# Reading a nanobody's interface with a DUF1491 protein

The target, a DUF1491 domain-containing protein from Rhodospirillales: MKTIRIKTEIWIKAHLRVCDRNLLPAVIRRRGDPDAGSILIKLDRLDGTCVILTRCQTVDGEQAWVKAFGELTSLDIDGEAYIAKQIALDPDIWLLEIEDPNAKYEIDGVLI

The starting nanobody: DVQLVESGGGLVQAGGSLRVSCAASGRTFGILVMGWFRQAPGKEREFVAAIIAIDGETYYADSVKGRFTISRDSAKNTVYLQMNSLKPEDTAVYYCAAEDVSNRGIINDPSSYQYWGQGTQVTVSS

The site centres on the target's N-terminal loop, Met1 to Lys7, and the helix that follows. The nanobody's third binding loop, CDR3, runs along that target loop, while CDR1 and CDR2 reach the helix. Numbering is sequential along each chain, with no antibody scheme. Every structure and outcome here is computed, and none comes from an assay.

Each mutant is made from the current lead and compared with it. The residues being changed always belong to the nanobody.

## CDR2 and its neighbours

Problem: Would phenylalanine in place of Tyr59 be preferred over the starting design?

Solution: No, neither is predicted to bind better. Both rings rest on target Ile4, so the hydroxyl seems dispensable.

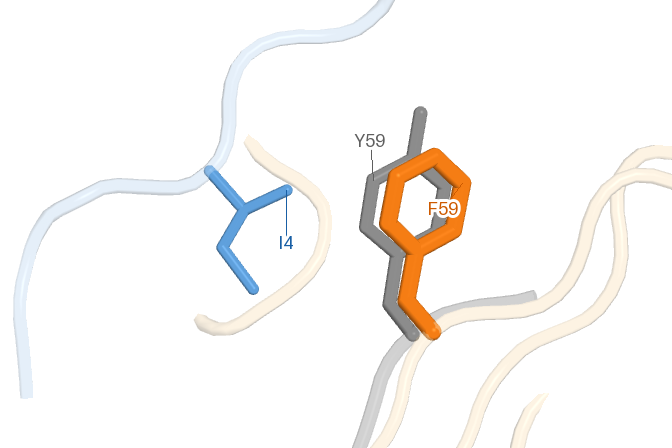
Phenylalanine in place of Tyr59 beside target Ile4, with the old side chain gray, the new one orange and target residues blue. In every panel, a dashed line is a polar contact in that particular model; the description keeps to bonds found in a majority of the models.

Problem: Do serine in place of Leu32 and phenylalanine in place of Ile52 undermine the current lead?

Solution: Yes, predicted binding suffers badly, and no reliable complex emerges. Both original residues touch target Ile6. Serine offers less hydrophobic surface and phenylalanine adds bulk, and either could be responsible.

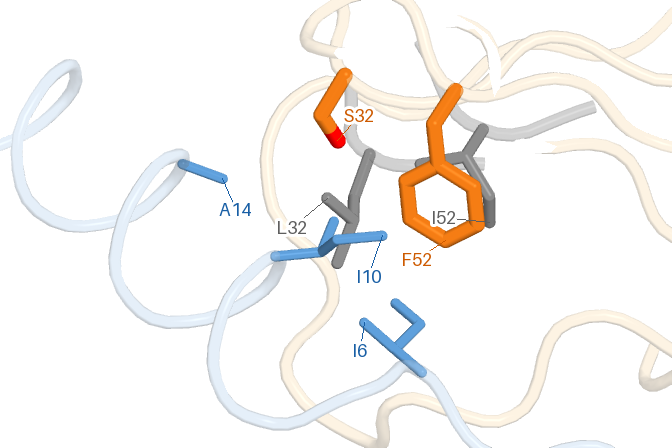
Serine at 32 and phenylalanine at 52, near target Ile6, Ile10 and Ala14.

Problem: With glutamine in place of Phe29 and leucine in place of Ile52, is the nanobody a weaker or stronger partner?

Solution: Weaker, the prediction suggests, and its placement is uncertain. Glutamine removes the ring lying against target Arg21, while leucine alters the branching beside target Ile6.

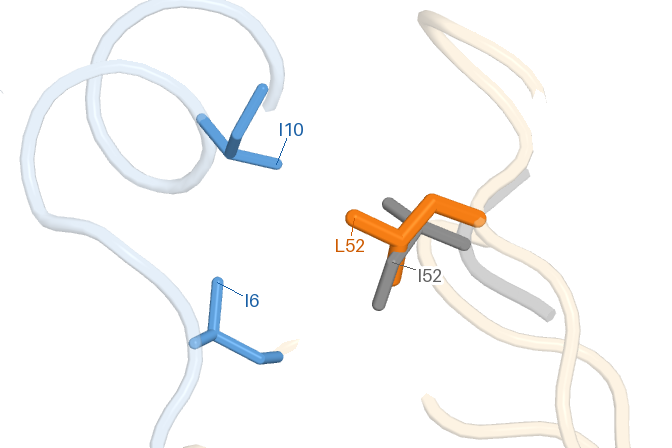
Leucine at 52, near target Ile6 and Ile10.

Problem: Would tryptophan in place of Ile52, alone, be preferred?

Solution: No, the current lead is predicted to bind far better. The mutant has no dependable pose, but the space beside target Ile6 is probably too tight for so large a ring.

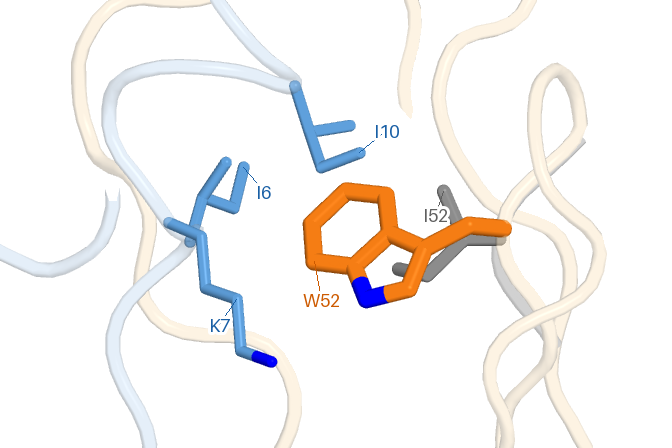
Tryptophan at 52, near target Ile6, Lys7 and Ile10.

## CDR3 and the target's N-terminal loop

Problem: Do lysine in place of Phe29, proline in place of Asn103 and tyrosine in place of Asn108 undermine the current lead?

Solution: Yes, severely, by prediction, leaving no trustworthy pose. Lysine brings positive charge toward target Arg21. Proline constrains a backbone that hydrogen-bonds to target Arg55, and tyrosine lacks the amide that binds the backbone of target Lys2 and Ile4. Any of these could hurt.

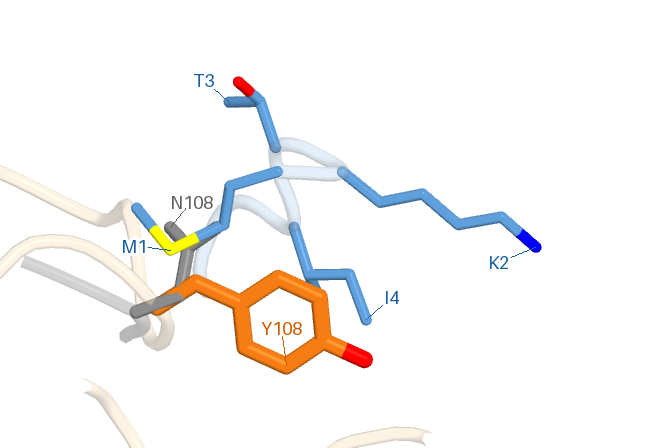
Tyrosine at 108, near target Met1, Lys2, Thr3 and Ile4.

Problem: Do tyrosine in place of Asn103, leucine in place of Ile107 and threonine in place of Asn108 make a weaker or stronger partner?

Solution: Weaker, it is predicted, with the docking unresolved. Ile107 fits against target Ile4 and Ile6, and threonine may be too short for Asn108's hydrogen bonds. The changes' effects cannot be separated.

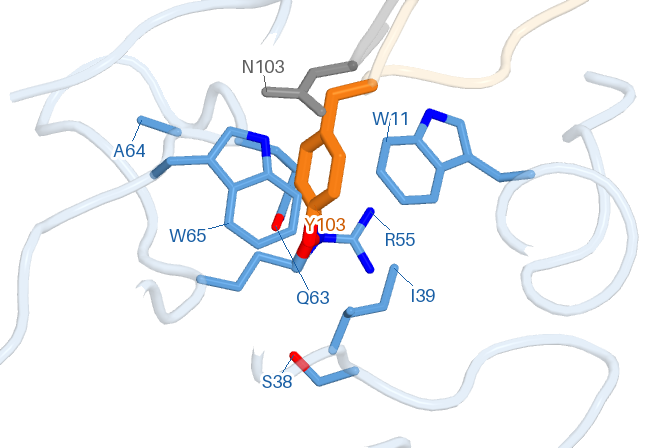
Tyrosine at 103, near target Trp11, Arg55 and Gln63.

Problem: Would histidine in place of Leu32, leucine in place of Ile54 and methionine in place of Ile106 be preferred?

Solution: No, the current lead's predicted binding is far better, and the mutant finds no convincing pose. The original residues meet the target's Ile6, its helix, and its Thr3 and Arg5, respectively. As with serine, a more polar residue at 32 is one suspect.

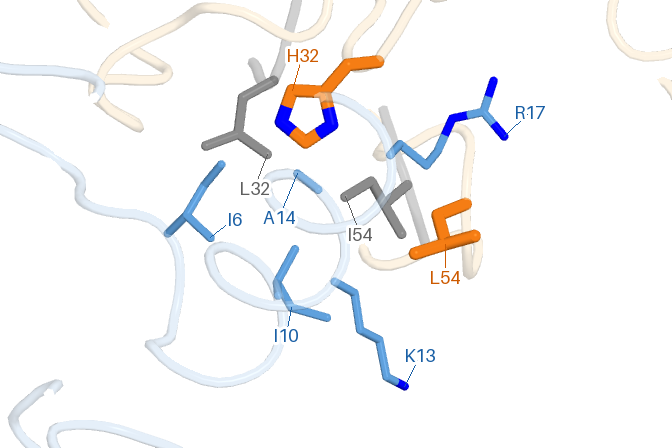
Histidine at 32 and leucine at 54, near target Ile6, Lys13, Ala14 and Arg17.

Problem: Does methionine in place of Gly105 undermine the current lead?

Solution: No, it keeps pace in the prediction. The backbone hydrogen bond to target Ile6 survives, and methionine now touches that residue as the nanobody's Ile52 lets go, perhaps an even trade.

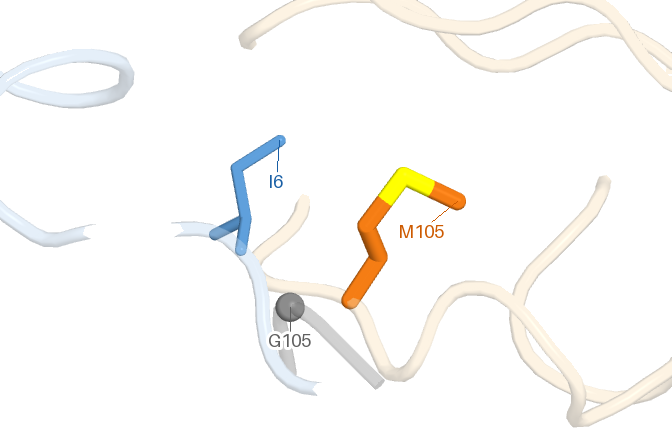
Methionine at 105, beside target Ile6.

Problem: Do methionine in place of Phe29, glycine in place of Asp100 and asparagine in place of Ser102 make a weaker or stronger partner?

Solution: Neither, as modelled. Methionine only grazes target Arg21, and position 100 makes no lasting contact either way. Position 102 exchanges a backbone hydrogen bond to target Trp11 for contact with target Asp108.

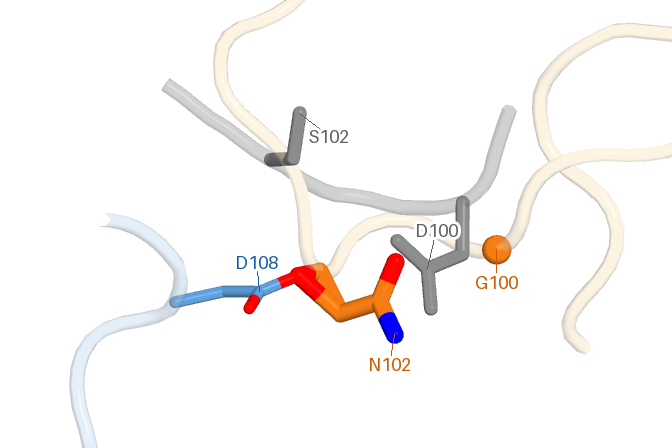
Glycine at 100 and asparagine at 102, near target Asp108.

Problem: Would phenylalanine in place of Arg104 be preferred?

Solution: No, predicted binding is about equal. The salt bridge to target Glu62 goes, but the ring settles against target Trp11, Ile39 and Arg55, which may compensate.

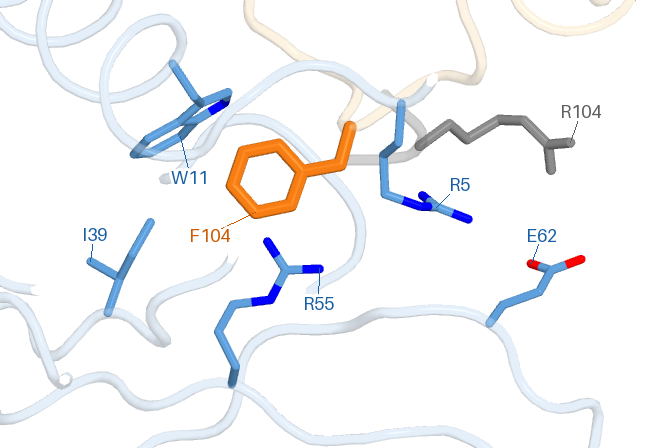
Phenylalanine at 104, among target Trp11, Ile39, Arg55 and Glu62.

Problem: Does leucine in place of Glu99 undermine the current lead?

Solution: No, it builds on it with a large predicted gain, and becomes the current lead. Glutamate makes no steady contact, whereas leucine packs against target Ile6. The pose shifts, bringing the nanobody's Ile31, Phe47 and Val101 against target Ala14, Met1 and Ile10, respectively, while Arg104 loses its salt bridge. Replacing a charge beside a hydrophobic patch plausibly allows a better fit.

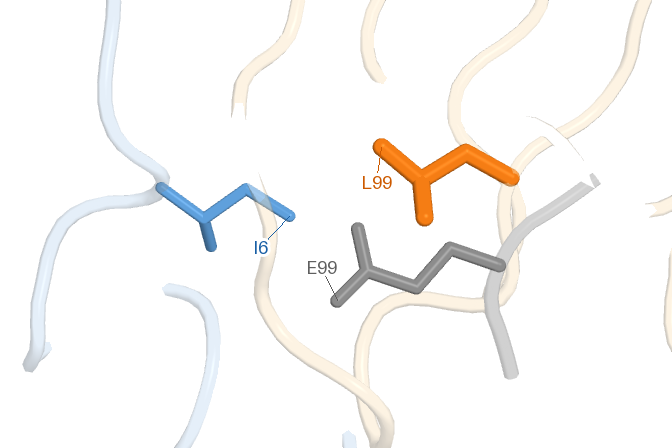
Leucine at 99, beside target Ile6.

## CDR1 and the target's helix

Problem: Do tryptophan in place of Phe29, valine in place of Ala53 and alanine in place of Ser102 make a weaker or stronger partner?

Solution: Much weaker, it is predicted. Tryptophan reaches target Val18 and Arg21, but valine finds no target partner, and alanine loses serine's hydrogen bonds to target Trp11 and Asp108. The nanobody's Gly30 and Ile31 also release target Arg17.

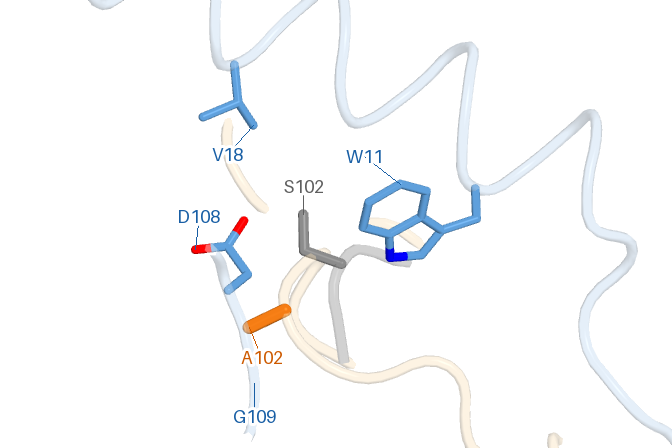
Alanine at 102, near target Trp11, Val18, Asp108 and Gly109.

Problem: Would tryptophan in place of Phe29, serine in place of Gly30 and alanine in place of Ser102 be preferred?

Solution: No, the current lead is expected to bind better. Tryptophan meets target Arg21, but position 30 loses its backbone hydrogen bond to target Arg17. Position 102's hydrogen bonds disappear again, a possible shared cause.

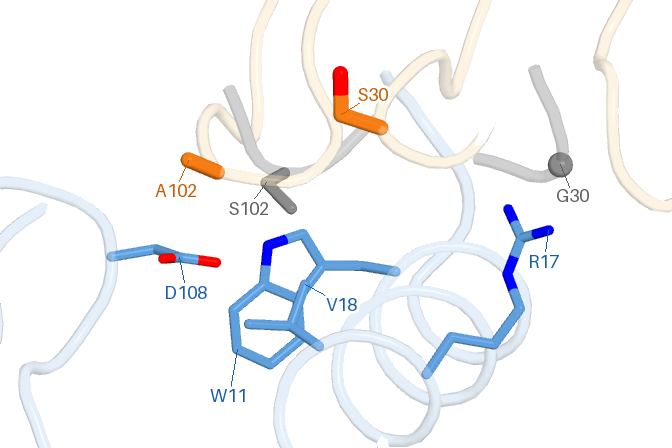
Serine at 30 and alanine at 102, near target Trp11, Arg17 and Asp108.

Problem: Do lysine in place of Arg27, phenylalanine in place of Ile31 and isoleucine in place of Leu99 undermine the current lead?

Solution: Yes, predicted binding falls. Lysine gains a salt bridge to target Asp108, isoleucine still touches target Ile6, and position 31 moves from target Arg17 to Val18. Lost backbone hydrogen bonds to target Arg17 and Trp11 may outweigh the gains.

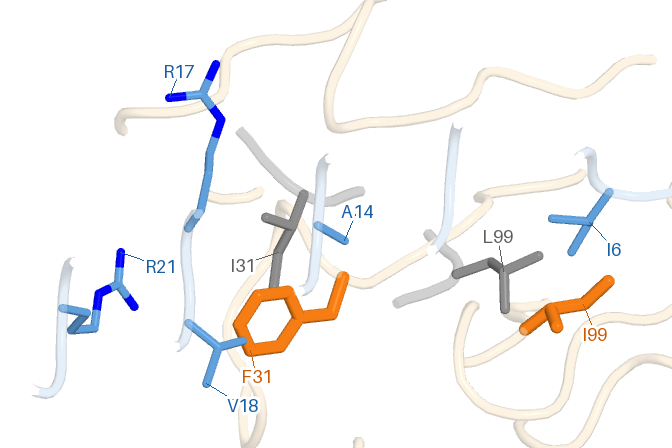
Phenylalanine at 31 and isoleucine at 99, near target Ile6, Ala14, Arg17 and Val18.

Problem: Do arginine in place of Gly30, aspartate in place of Glu57 and methionine in place of Arg104 make a weaker or stronger partner?

Solution: Stronger, by prediction, so all these changes enter the current lead. Arg30 forms a salt bridge with target Asp108, and the nanobody's Phe29 settles onto target Val18 and Arg21. Aspartate gives up a faint contact with target Lys7. Methionine trades a hydrogen bond to target Ile6 for packing on Thr8, keeping Trp11. No single change can claim the credit.

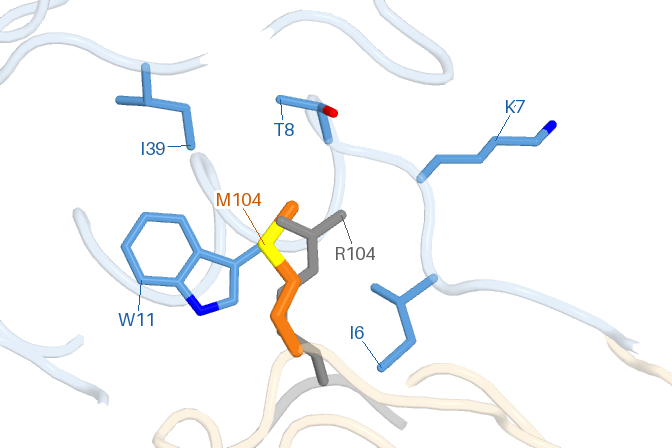
Methionine at 104, near target Ile6, Thr8 and Trp11.

Problem: Would glutamine in place of Ile31 and valine in place of Ile54 be preferred?

Solution: No, the current lead is predicted to bind far better. Glutamine hydrogen-bonds to target Arg21, and valine misses target Ala14. The nanobody's Phe29 leaves the helix, and its Arg30 abandons target Asp108 for the like-charged Arg17, which is probably costly.

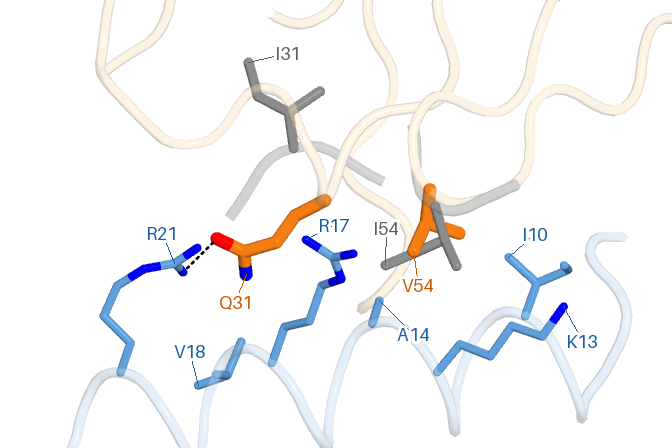
Glutamine at 31 and valine at 54, near target Lys13, Ala14, Arg17 and Arg21.

## Across the helix and its flanking loops

Problem: Do valine in place of Asp55, arginine in place of Ser102 and glutamine in place of Asn108 undermine the current lead?

Solution: Yes, heavily, in the prediction. Locally, valine packs on target Ile10 and Lys13, glutamine keeps the bonds to the target backbone, and Arg102 pairs with target Asp108. But the nanobody's Arg30 loses that partner and Phe29 again leaves the helix, so the arginines may compete.

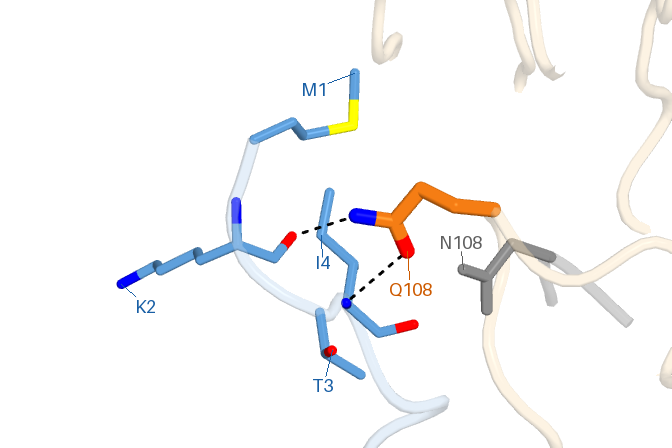
Glutamine at 108, near target Met1, Lys2, Thr3 and Ile4.

Problem: Do valine in place of Ile54 and isoleucine in place of Ser102 make a weaker or stronger partner?

Solution: Apparently neither, as computed. Valine keeps the helix contacts and adds target Ile10, while isoleucine rests on target Asp108 and Gly109, which serine only brushes. This hints that Gln31 drove the earlier loss with Val54.

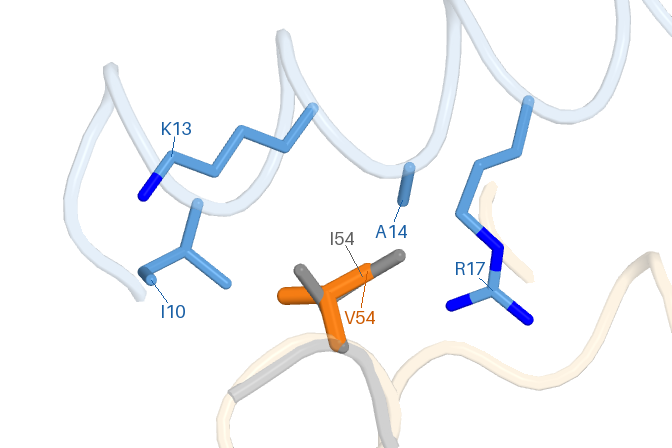
Valine at 54, against target Ile10, Lys13, Ala14 and Arg17.

Problem: Would tryptophan in place of Phe29 and arginine in place of Met104 be preferred?

Solution: Yes, this mutant is predicted to bind better and becomes the current lead. Tryptophan covers target Val18 and Arg21 with a broader ring. The restored arginine keeps methionine's packing and adds hydrogen bonds to target Thr8 and the Ile6 backbone, although the nanobody's Gly105 loses its bond there. Either change may help, and tryptophan's earlier losses may reflect the residues around it.

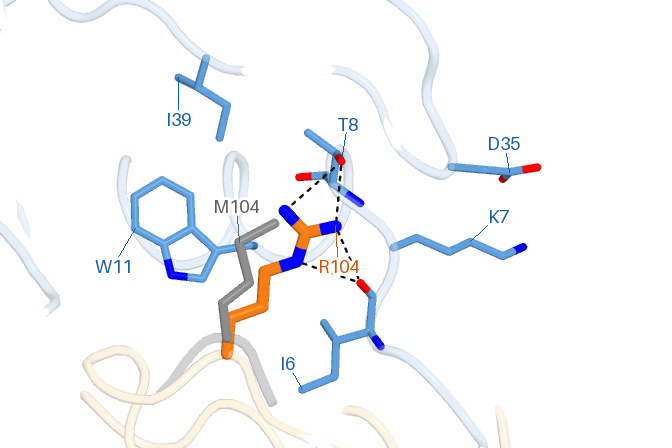
Arginine at 104, near target Ile6, Thr8 and Trp11.

## What the target asks of a binder

The best design overall: DVQLVESGGGLVQAGGSLRVSCAASGRTWRILVMGWFRQAPGKEREFVAAIIAIDGDTYYADSVKGRFTISRDSAKNTVYLQMNSLKPEDTAVYYCAALDVSNRGIINDPSSYQYWGQGTQVTVSS

It differs from the start by Trp29, Arg30, Asp57 and Leu99, and is predicted to bind far better, with a confidently modelled interface.

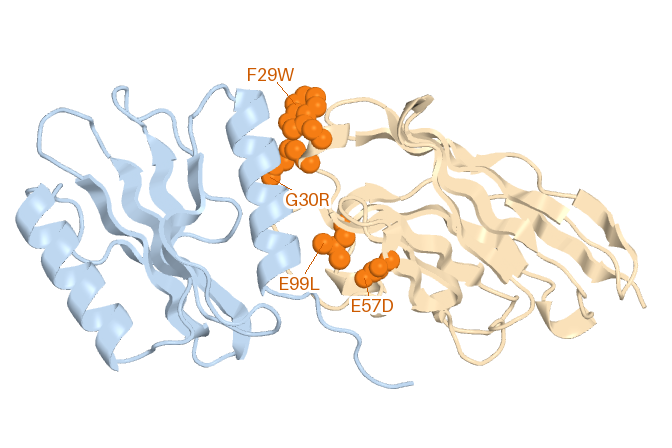
The final complex, with the target pale blue, the nanobody pale orange and side chains that differ from the start as orange spheres.

The predictions favor hydrophobic side chains around target Ile4 and Ile6. Leucine at 99 is the one gain traced to a single change, and Leu32, Ile107 and an aromatic residue at 59 complete that surface. Asn108 and the backbone of Ile107 hydrogen-bond along the same target loop.

On the helix, they favor an aromatic residue at 29 against target Val18 and Arg21, with small branched residues at 54 and 101. Arg30 pairs with target Asp108, and position 104 suits a long side chain beside target Thr8 and Trp11.

They argue against bulk at 52 and, less certainly, against polar residues at 31 or 32 and a rival arginine at 102. Above all, they disfavor new contacts that come at the cost of CDR1's hold on the target.